# Mutating a nanobody against a toxin domain

A tyrosine in a loop of the target lies among side chains from all three of the starting nanobody's CDRs, its recognition loops. The target is a polymorphic toxin type 50 domain-containing protein from Weizmannia acidilactici. All structures and binding outcomes here are computed, not measured.

Target sequence: MRNKIKNGVITTNINPEKQARHIYGNPSYEAYKNKLEKKGIHGLSYIIISQEEAQKLVKKYAGTGRIWLNGLKFANKETILNNEQKIGYYVDIEGNHILTSVFDIRYSKTGVHIFPTKGDG

Starting nanobody: QVKLQESGGGLVQPGESLTLSCAVSVRIESVNGMGWYRQAPGKQREMVASITSGGYTNYLDSVKGRFTVSRDNTKNTVKLQMNSLKPEDTAIYYCNAGFIAGRRLTDYWGQGTQVTVSS

Predicted complex (target, then binder):
């Protein structure tokens, strides 16, 4: 699994449309946040770093973090716990905005996206 | 309390340029992000451009390539450069800032500045 990420078999290029849902101020972030709030879900995390910085972090850390599995199969998620650069805000279920450097990489066939996550898992 | 004051609006001809500025009463680096919204008579307010504290920019599709949002930390302002103005850009333009205090996000708004592009 790590080798497929590092060798480029699994793309590490950010998908801008998927990333837009996690960018502060983007209309896609606001639409998705409002959709979740109608369901009573609060806590849509977002990044504040530039797109260039986000891509640099993905290229730097992809394949190096905690890989999530469903049984023996890759669950398309990796958690990066050792980044020191603050990237954005984890928003908890109580609506607290917590500045953090910890993020998930979500993998898909059309690219990746990143979002801040709680760093104790 | 964050206070925002817009300036730079006016009356122009199609194809001309304007620069809007928004002065911020707190250090601009401490706001989560800032943006410009506009509202024409009888229409809903819409996001025009925004910039995060880390430099991520977002634009309304119809202004991409014509408008540029930027921060000036030295003057503690956010600016909107509006080039190739069209009559459809006529609106009141509002500055907005998101500020986090006590882990809560609060949005602040300026009072607006009129931009009129003659038809």
């Amino acid at each position: 699994m790590r080798n497929k990420i590092k060798n480029g078999v699994i793309t590490t290029n950010i998908n801008p449309e998927k990333q837009a849902r996690h960018i502060y101020g983007n209309p896609s972030y606001e639409a998705y946040k409002n959709k979740l709030e109608k369901k009573g879900i609060h806590g849509l995390s977002y990044i504040i770093i530039s797109q260039e910085e986000a891509q640099k972090l993905v290229k730097k850390y992809a394949g190096t973090g905690r890989i999530w599995l469903n049984g023996l199969k890759f669950a398309n998620k990796e958690t990066i716990l050792n980044n020191e650069q603050k990237i954005g805000y984890y928003v908890d279920i109580e609506g607290n905005h917590i500045l953090t450097s910890v993020f998930d990489i979500r993998y898909s066939k059309t690219g990746v996206h990143i979002f801040p996550t709680k760093g104790d898992g | 309390q964050v206070k925002l004051q817009e300036s730079g609006g006016g009356l122009v001809q199609p194809g001309e340029s304007l620069t809007l500025s928004c002065a911020v009463s707190v250090r601009i680096e401490s706001v989560n992000g800032m943006g410009w919204y506009r509202q024409a008579p009888g229409k809903q307010r819409e996001m025009v451009a925004s910039i995060t504290s880390g430099g991520y920019t977002n634009y309304l599709d119809s202004v991409k390539g014509r408008f540029t949002v930027s921060r000036d930390n030295t003057k503690n302002t956010v600016k909107l450069q509006m080039n190739s103005l069209k009559p459809e850009d006529t609106a009141i333009y509002y500055c907005n800032a998101g500020f986090i205090a006590g882990r809560r996000l609060t949005d602040y708004w300026g009072q607006g500045t009129q931009v009129t592009v003659s038809s």

Numbering runs sequentially along each chain, without an antibody scheme, and makes that tyrosine Tyr24. Each variant is compared with the working design, the best so far, and replaces it only if predicted to be better.

## Tyr56→Val

What happens when Tyr56, in the binder's CDR2, shrinks to valine?

Result: The variant comes out behind in the prediction. The tyrosine packs against target Ile23, Ile49, Ser50 and Gln51, and hydrogen-bonds to Gln51. Valine yields no reliable model of the complex, but it probably lacks the reach for these contacts.

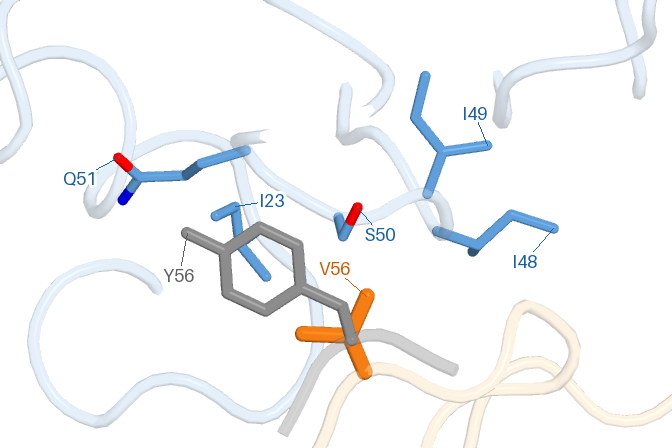
Tyr56→Val near target Ile23 and Ile48 to Gln51, with the old side chain gray, the new one orange and target residues blue. Each close-up shows one of several predicted models, with close polar atoms joined by dashes; a bond that most other predictions lack is treated as absent in the text.

## Gly54→Ser

How does a small polar side chain fare at the binder's Gly54 in CDR2?

Result: Serine is predicted to destabilize the complex severely. Gly54 shares a backbone hydrogen bond with target Ile48, and the variant cannot be placed with confidence. Glycine allows close approaches and backbone angles that other residues resist, and this bond may depend on either.

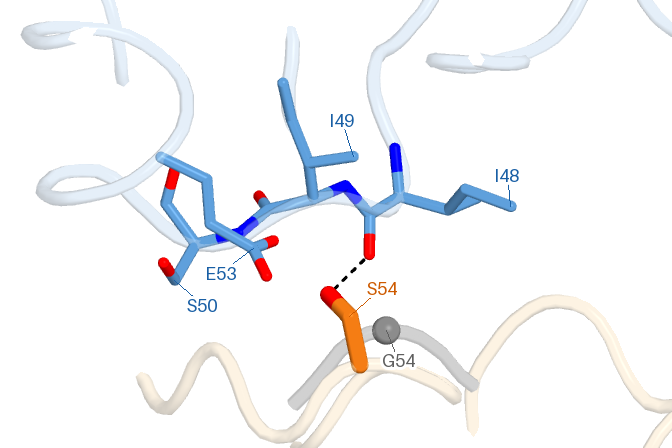
Gly54→Ser with target Ile48, Ile49, Ser50 and Glu53.

## Arg104→Tyr

What follows from making the binder's Arg104, in CDR3, aromatic?

Result: The variant falls far behind in the prediction. Arg104 hydrogen-bonds to the backbone of target Glu94, whereas tyrosine leaves the pose uncertain. Arginine's flexible, positively charged side chain plausibly suits a backbone oxygen in this acidic spot better than a stiff, neutral ring does.

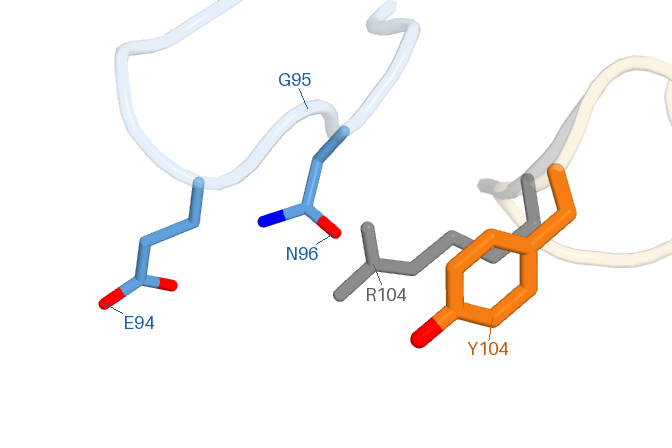
Arg104→Tyr with target Glu94, Gly95 and Asn96.

## Gly55→Arg

What does a long, charged side chain do at the binder's Gly55 in CDR2?

Result: Arginine is predicted to destabilize the complex greatly. Gly55 only grazes target Ile48 and Ser50, and no dependable pose emerges for the variant. Such faint contacts do not explain the loss, so glycine may matter for the loop's own shape.

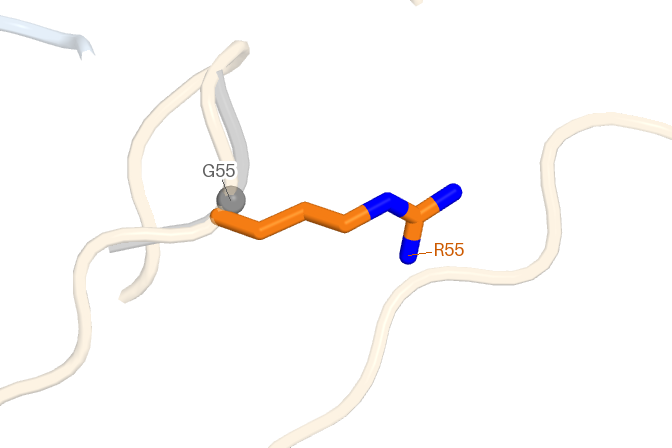
Gly55→Arg, with no target residue close enough to draw.

## Gly54→Met

How about a flexible, nonpolar methionine at binder position 54?

Result: Methionine comes out far behind in the prediction. Nothing trustworthy can be said of its contacts, or of the backbone bond to target Ile48. Side-chain flexibility seems a poor substitute for glycine's backbone freedom.

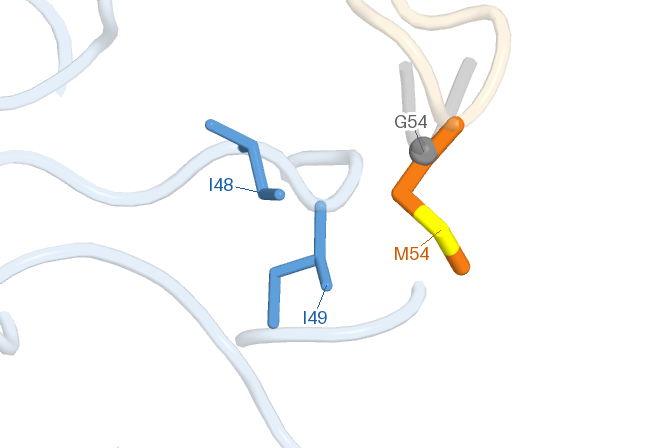
Gly54→Met with target Ile48 and Ile49.

## Gly54→Leu

And what does a branched leucine do at the same binder position?

Result: A large destabilization of the complex is predicted. Target Ile48, the glycine's backbone partner, and its neighbor Ile49 might seem good company for leucine, yet no credible pose results. With polar and nonpolar replacements faring alike, geometry is the likelier obstacle.

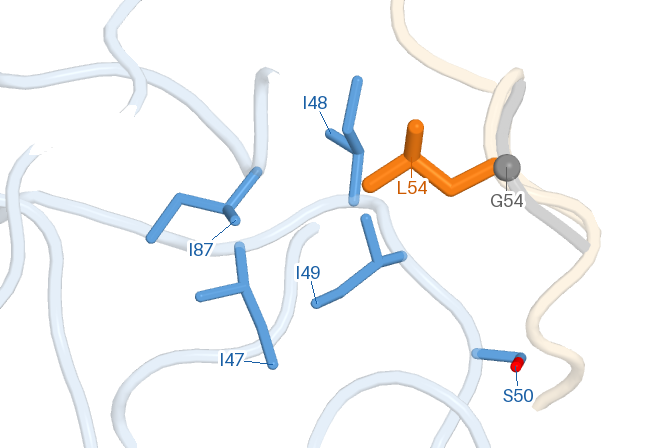
Gly54→Leu laid onto the earlier design's pose, with target Ile47 to Ser50 and Ile87.

## Tyr56→Thr

What if the binder's Tyr56 becomes threonine, which also carries a hydroxyl?

Result: In the prediction, threonine lands far behind. Its placement is unresolved, but its hydroxyl sits close to the backbone. It probably cannot reproduce either tyrosine's bond to target Gln51 or the broad packing of the ring.

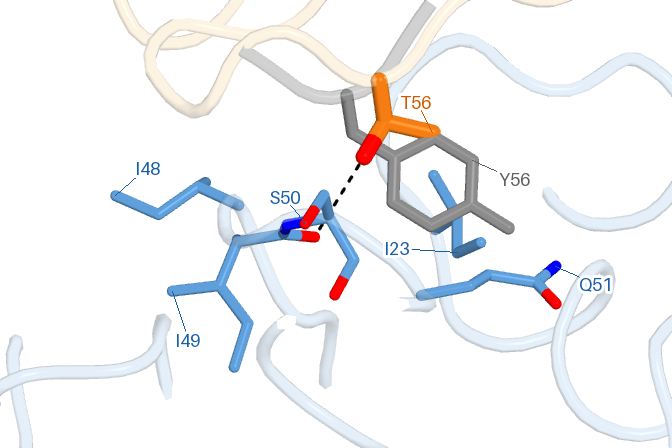
Tyr56→Thr with target Ile23 and Ile48 to Gln51.

## Thr52→Asp

What is the effect of a negative charge at the binder's Thr52 in CDR2?

Result: The mutation is predicted to destabilize the complex sharply. Threonine packs against target Tyr24 and Ile48 and hydrogen-bonds to the Ile48 backbone. Aspartate gives no firm pose. It lacks threonine's methyl and hydroxyl, and burying its charge here would likely be costly.

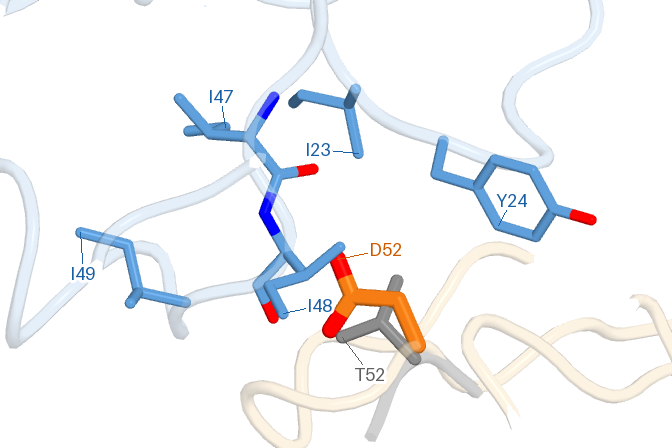
Thr52→Asp laid onto the earlier design's pose, with target Ile23, Tyr24 and Ile47 to Ile49.

## Gly55→Thr

How does a compact, uncharged threonine fare at binder position 55?

Result: It finishes far behind in the prediction. Glycine's glancing contact with target Ile48 and Ser50 again gives way to an uncertain pose. Arginine's charge and length therefore seem not to be the whole problem.

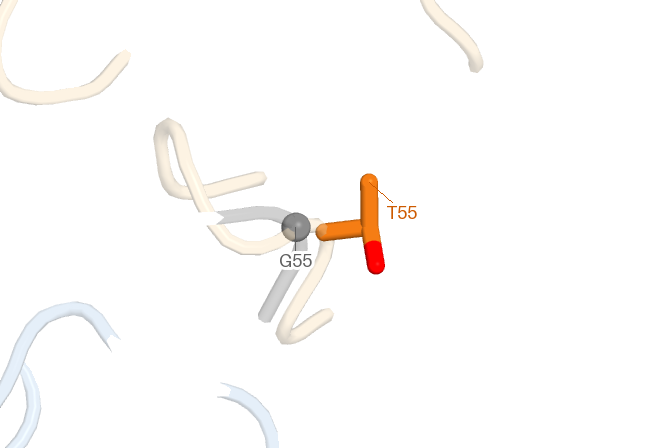
Gly55→Thr, with no target residue within drawing range.

## Tyr56→Leu

What comes of exchanging the binder's Tyr56 for leucine?

Result: The complex is predicted to be strongly destabilized. Leucine is larger than valine but likewise gives no reliable pose. Hydrophobic bulk alone apparently cannot replace a flat ring that spans target Ile23 to Gln51 and offers a hydrogen bond.

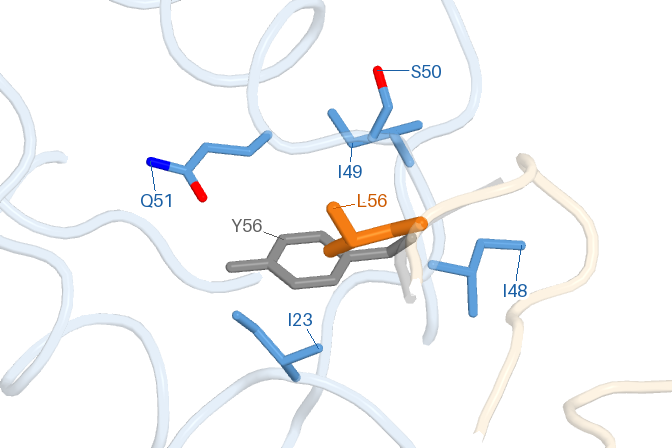
Tyr56→Leu laid onto the earlier design's pose, with target Ile23 and Ile48 to Gln51.

## Gly55→Phe

What does an aromatic ring do at binder position 55?

Result: Phenylalanine comes out far behind in the prediction. The model cannot settle on a placement, so there is no evidence that the ring improves on glycine's slight contact with target Ile48 and Ser50. A disturbed loop remains a plausible cause.

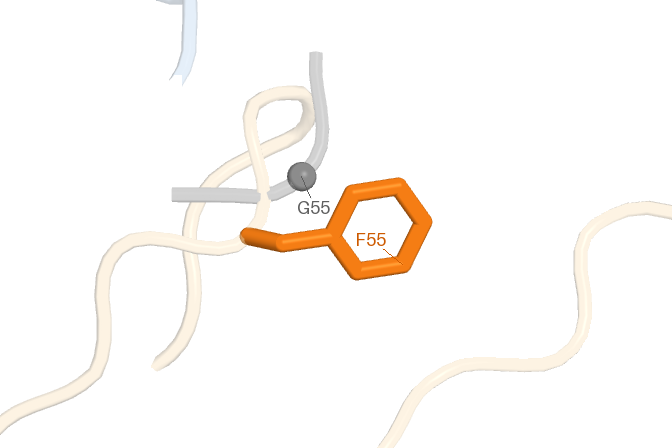
Gly55→Phe, with no target residue near enough to show.

## Asn58→Tyr

What happens when Asn58, at the end of the binder's CDR2, becomes tyrosine?

Result: The mutation is predicted to stabilize the complex and enters the working design. Asparagine hydrogen-bonds to the backbone of target Tyr24 and to Asn26, against which it also packs. Tyrosine gives these up and rests on target Pro27. Aromatic rings pair well with proline, and this may outweigh polar bonds that compete with water.

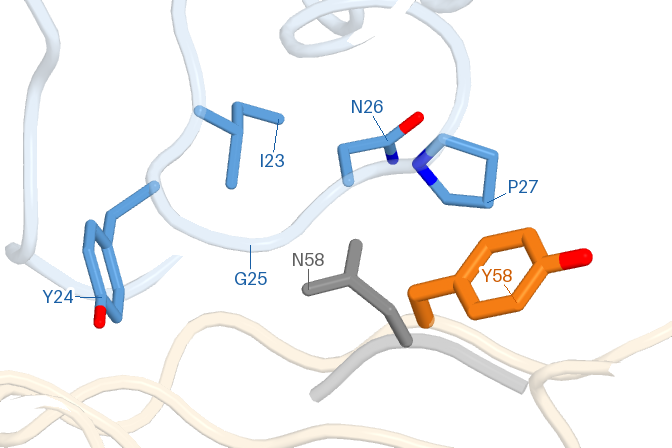
Asn58→Tyr with target Ile23 to Pro27.

## Gly98→Ile

How does isoleucine fare in place of the binder's Gly98 in CDR3?

Result: The variant comes out far behind in the prediction. Isoleucine packs against target Tyr24, which glycine only brushes, and binder Tyr58 gains contact with target Asn26. However, binder Asn32 loses its packing on Tyr24 and its hydrogen bond to target Tyr46. The bulky side chain seems to crowd a neighbor out.

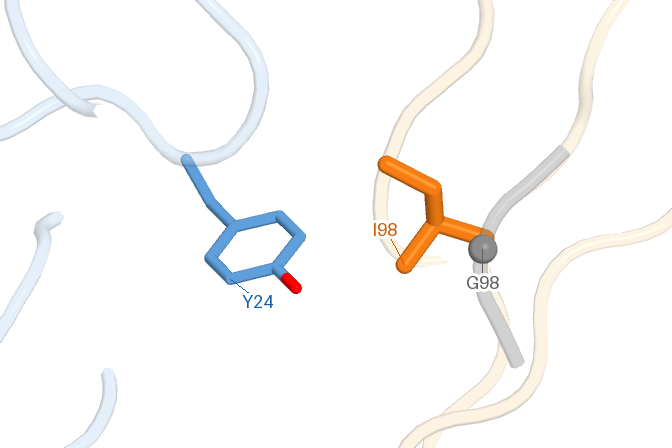
Gly98→Ile with target Tyr24.

## Asn32→Leu

What if Asn32, in the binder's CDR1, becomes a nonpolar residue of similar size?

Result: Leucine comes out ahead in the prediction and joins Tyr58 in the working design. It keeps asparagine's packing against target Tyr24 and Tyr89, and trades the hydrogen bond to Tyr46 for packing there too. This aromatic cluster appears to prefer a hydrocarbon partner, even though binder Arg103 loses contact with target Ile98.

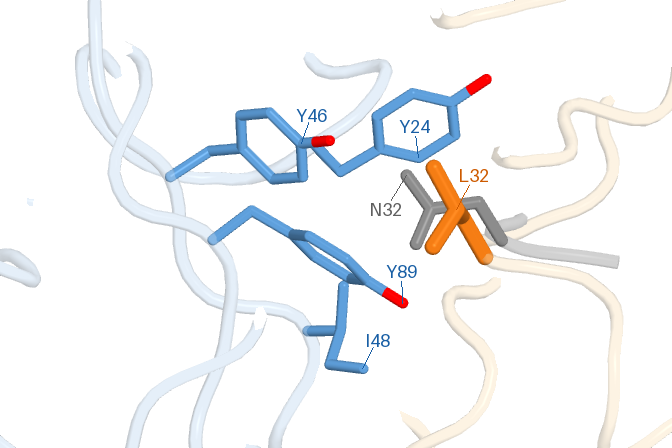
Asn32→Leu with target Tyr24, Tyr46, Ile48 and Tyr89.

## Ser53→Leu

What does the same nonpolar side chain do at the binder's Ser53 in CDR2?

Result: Here leucine is predicted to destabilize the complex. Like serine, it scarcely reaches target Ile48. Binder Ser50 gains a hydrogen bond to the target's Gly25 backbone, and binder Asp107 one to target Tyr24. But binder Thr52 loses both its packing and its bond with Ile48, which probably costs more.

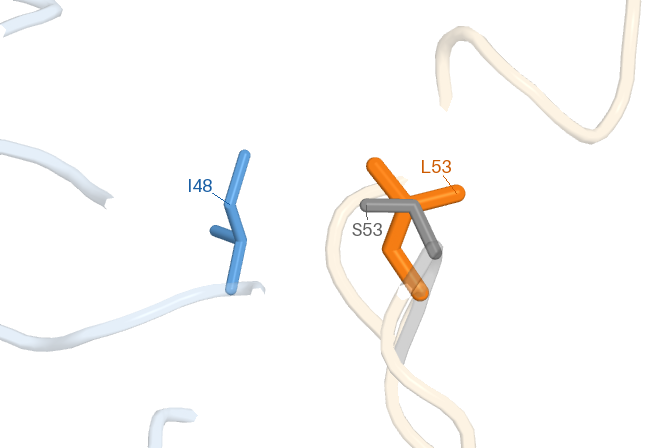
Ser53→Leu with target Ile48.

## Tyr58→Phe

What follows from removing the hydroxyl of the binder's Tyr58?

Result: The two come out about level in the prediction, and the working design keeps tyrosine. Both rings lie against target Pro27, suggesting that the ring supplies the benefit and the hydroxyl adds little.

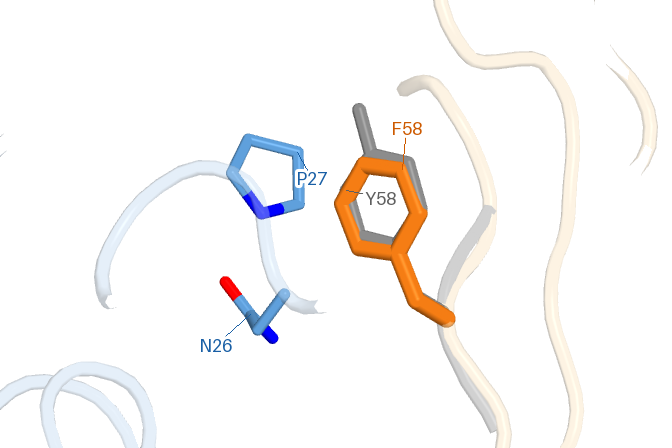
Tyr58→Phe with target Asn26 and Pro27.

## Gly98→Ala

What does adding just a methyl group to the binder's Gly98 do?

Result: Alanine is predicted to stabilize the complex and joins Leu32 and Tyr58 in the working design. It turns glycine's faint contact with target Tyr24 into packing. Binder Met47 and Ser50 now pack against target Gly25, and that serine also hydrogen-bonds to the Gly25 backbone. Binder Gly54 loses a backbone bond to target Ser50, and binder Tyr56 its packing on target Gln51.

The gap beside Tyr24 seems to fit a methyl but not an isoleucine, although isoleucine was tried with asparagine still at binder position 32.

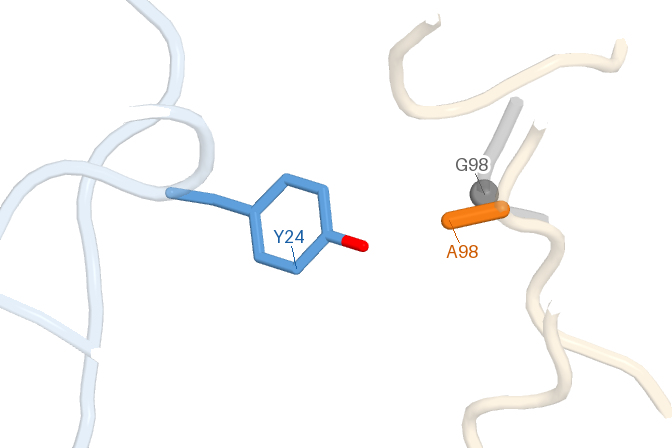
Gly98→Ala with target Tyr24.

## Gly54→Tyr

How does tyrosine fare at binder position 54 in this updated design?

Result: It comes out far behind in the prediction. Tyrosine packs against target Ile48 and Ile49 and hydrogen-bonds to the Ile47 backbone, but glycine's backbone bond to Ile48 disappears. Binder Thr52 also loses its bond to Ile48, and binder Leu32 loses contact with target Ile48 and Tyr89. Making room for a side chain here apparently disrupts the surrounding fit.

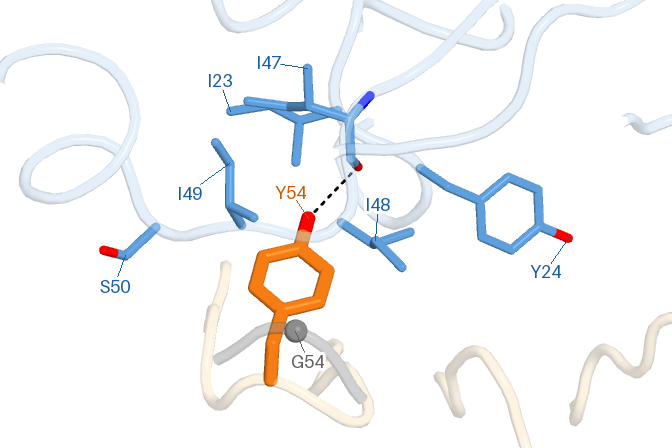
Gly54→Tyr with target Ile23, Tyr24 and Ile47 to Ser50.

## Gly55→Tyr

And what does tyrosine do one step along, at binder position 55?

Result: The prediction is that it destabilizes the complex. Tyrosine skims target Ile48 and Ser50 just as glycine does, while binder Leu32 loses its packing on Ile48. As with the other replacements here, an altered loop shape could be responsible.

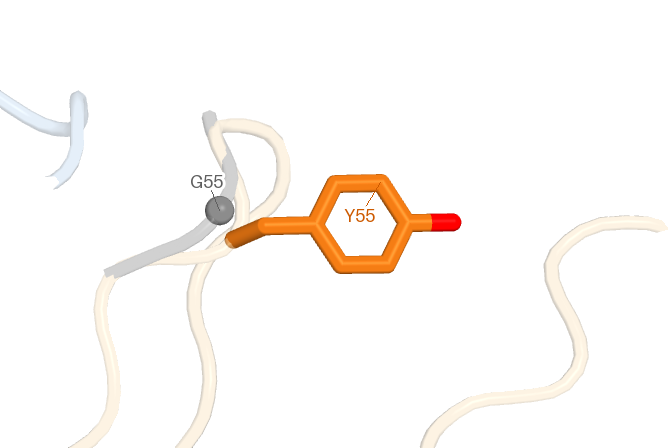
Gly55→Tyr, with no target residue close enough to include.

## What this target wants

The best design carries Asn32→Leu/Asn58→Tyr/Gly98→Ala. It comes out far ahead of the start in the prediction, with a confidently modelled interface.

Final nanobody: QVKLQESGGGLVQPGESLTLSCAVSVRIESVLGMGWYRQAPGKQREMVASITSGGYTYYLDSVKGRFTVSRDNTKNTVKLQMNSLKPEDTAIYYCNAAFIAGRRLTDYWGQGTQVTVSS

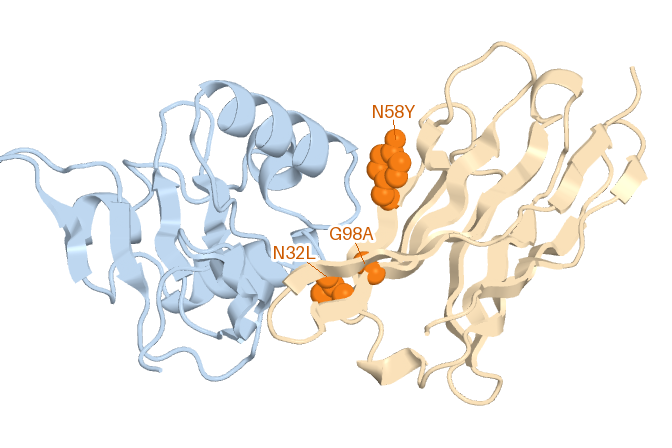
The final complex, with the target pale blue, the binder pale orange and side chains that differ from the start as orange spheres.

The predictions favor closely fitted, nonpolar packing around target Tyr24. That means leucine at binder position 32, which also meets target Tyr46, Ile48 and Tyr89, and a small alanine at binder position 98. Binder Ile100 and Leu105, never varied, extend this patch to target His97. Target Pro27 is best served by an aromatic ring at binder position 58, either tyrosine or phenylalanine.

They also favor keeping binder Thr52 and Gly54 for their hydrogen bonds to the target's Ile48 backbone, along with Ser53 and Gly55 in the same loop. Binder position 56 prefers tyrosine, which ends up against target Ile23, Asn26 and Ser50, hydrogen-bonded to Asn26. Binder Arg104 is worth keeping for its bonds to the backbone of target Glu94 and Gly95.

On the binder, the predictions argue against side chains at 54 or 55, added bulk at 53, a large residue at 98, a negative charge at 52, a smaller nonaromatic residue at 56 and tyrosine at 104. A new contact appears to help only when the surrounding fit largely survives.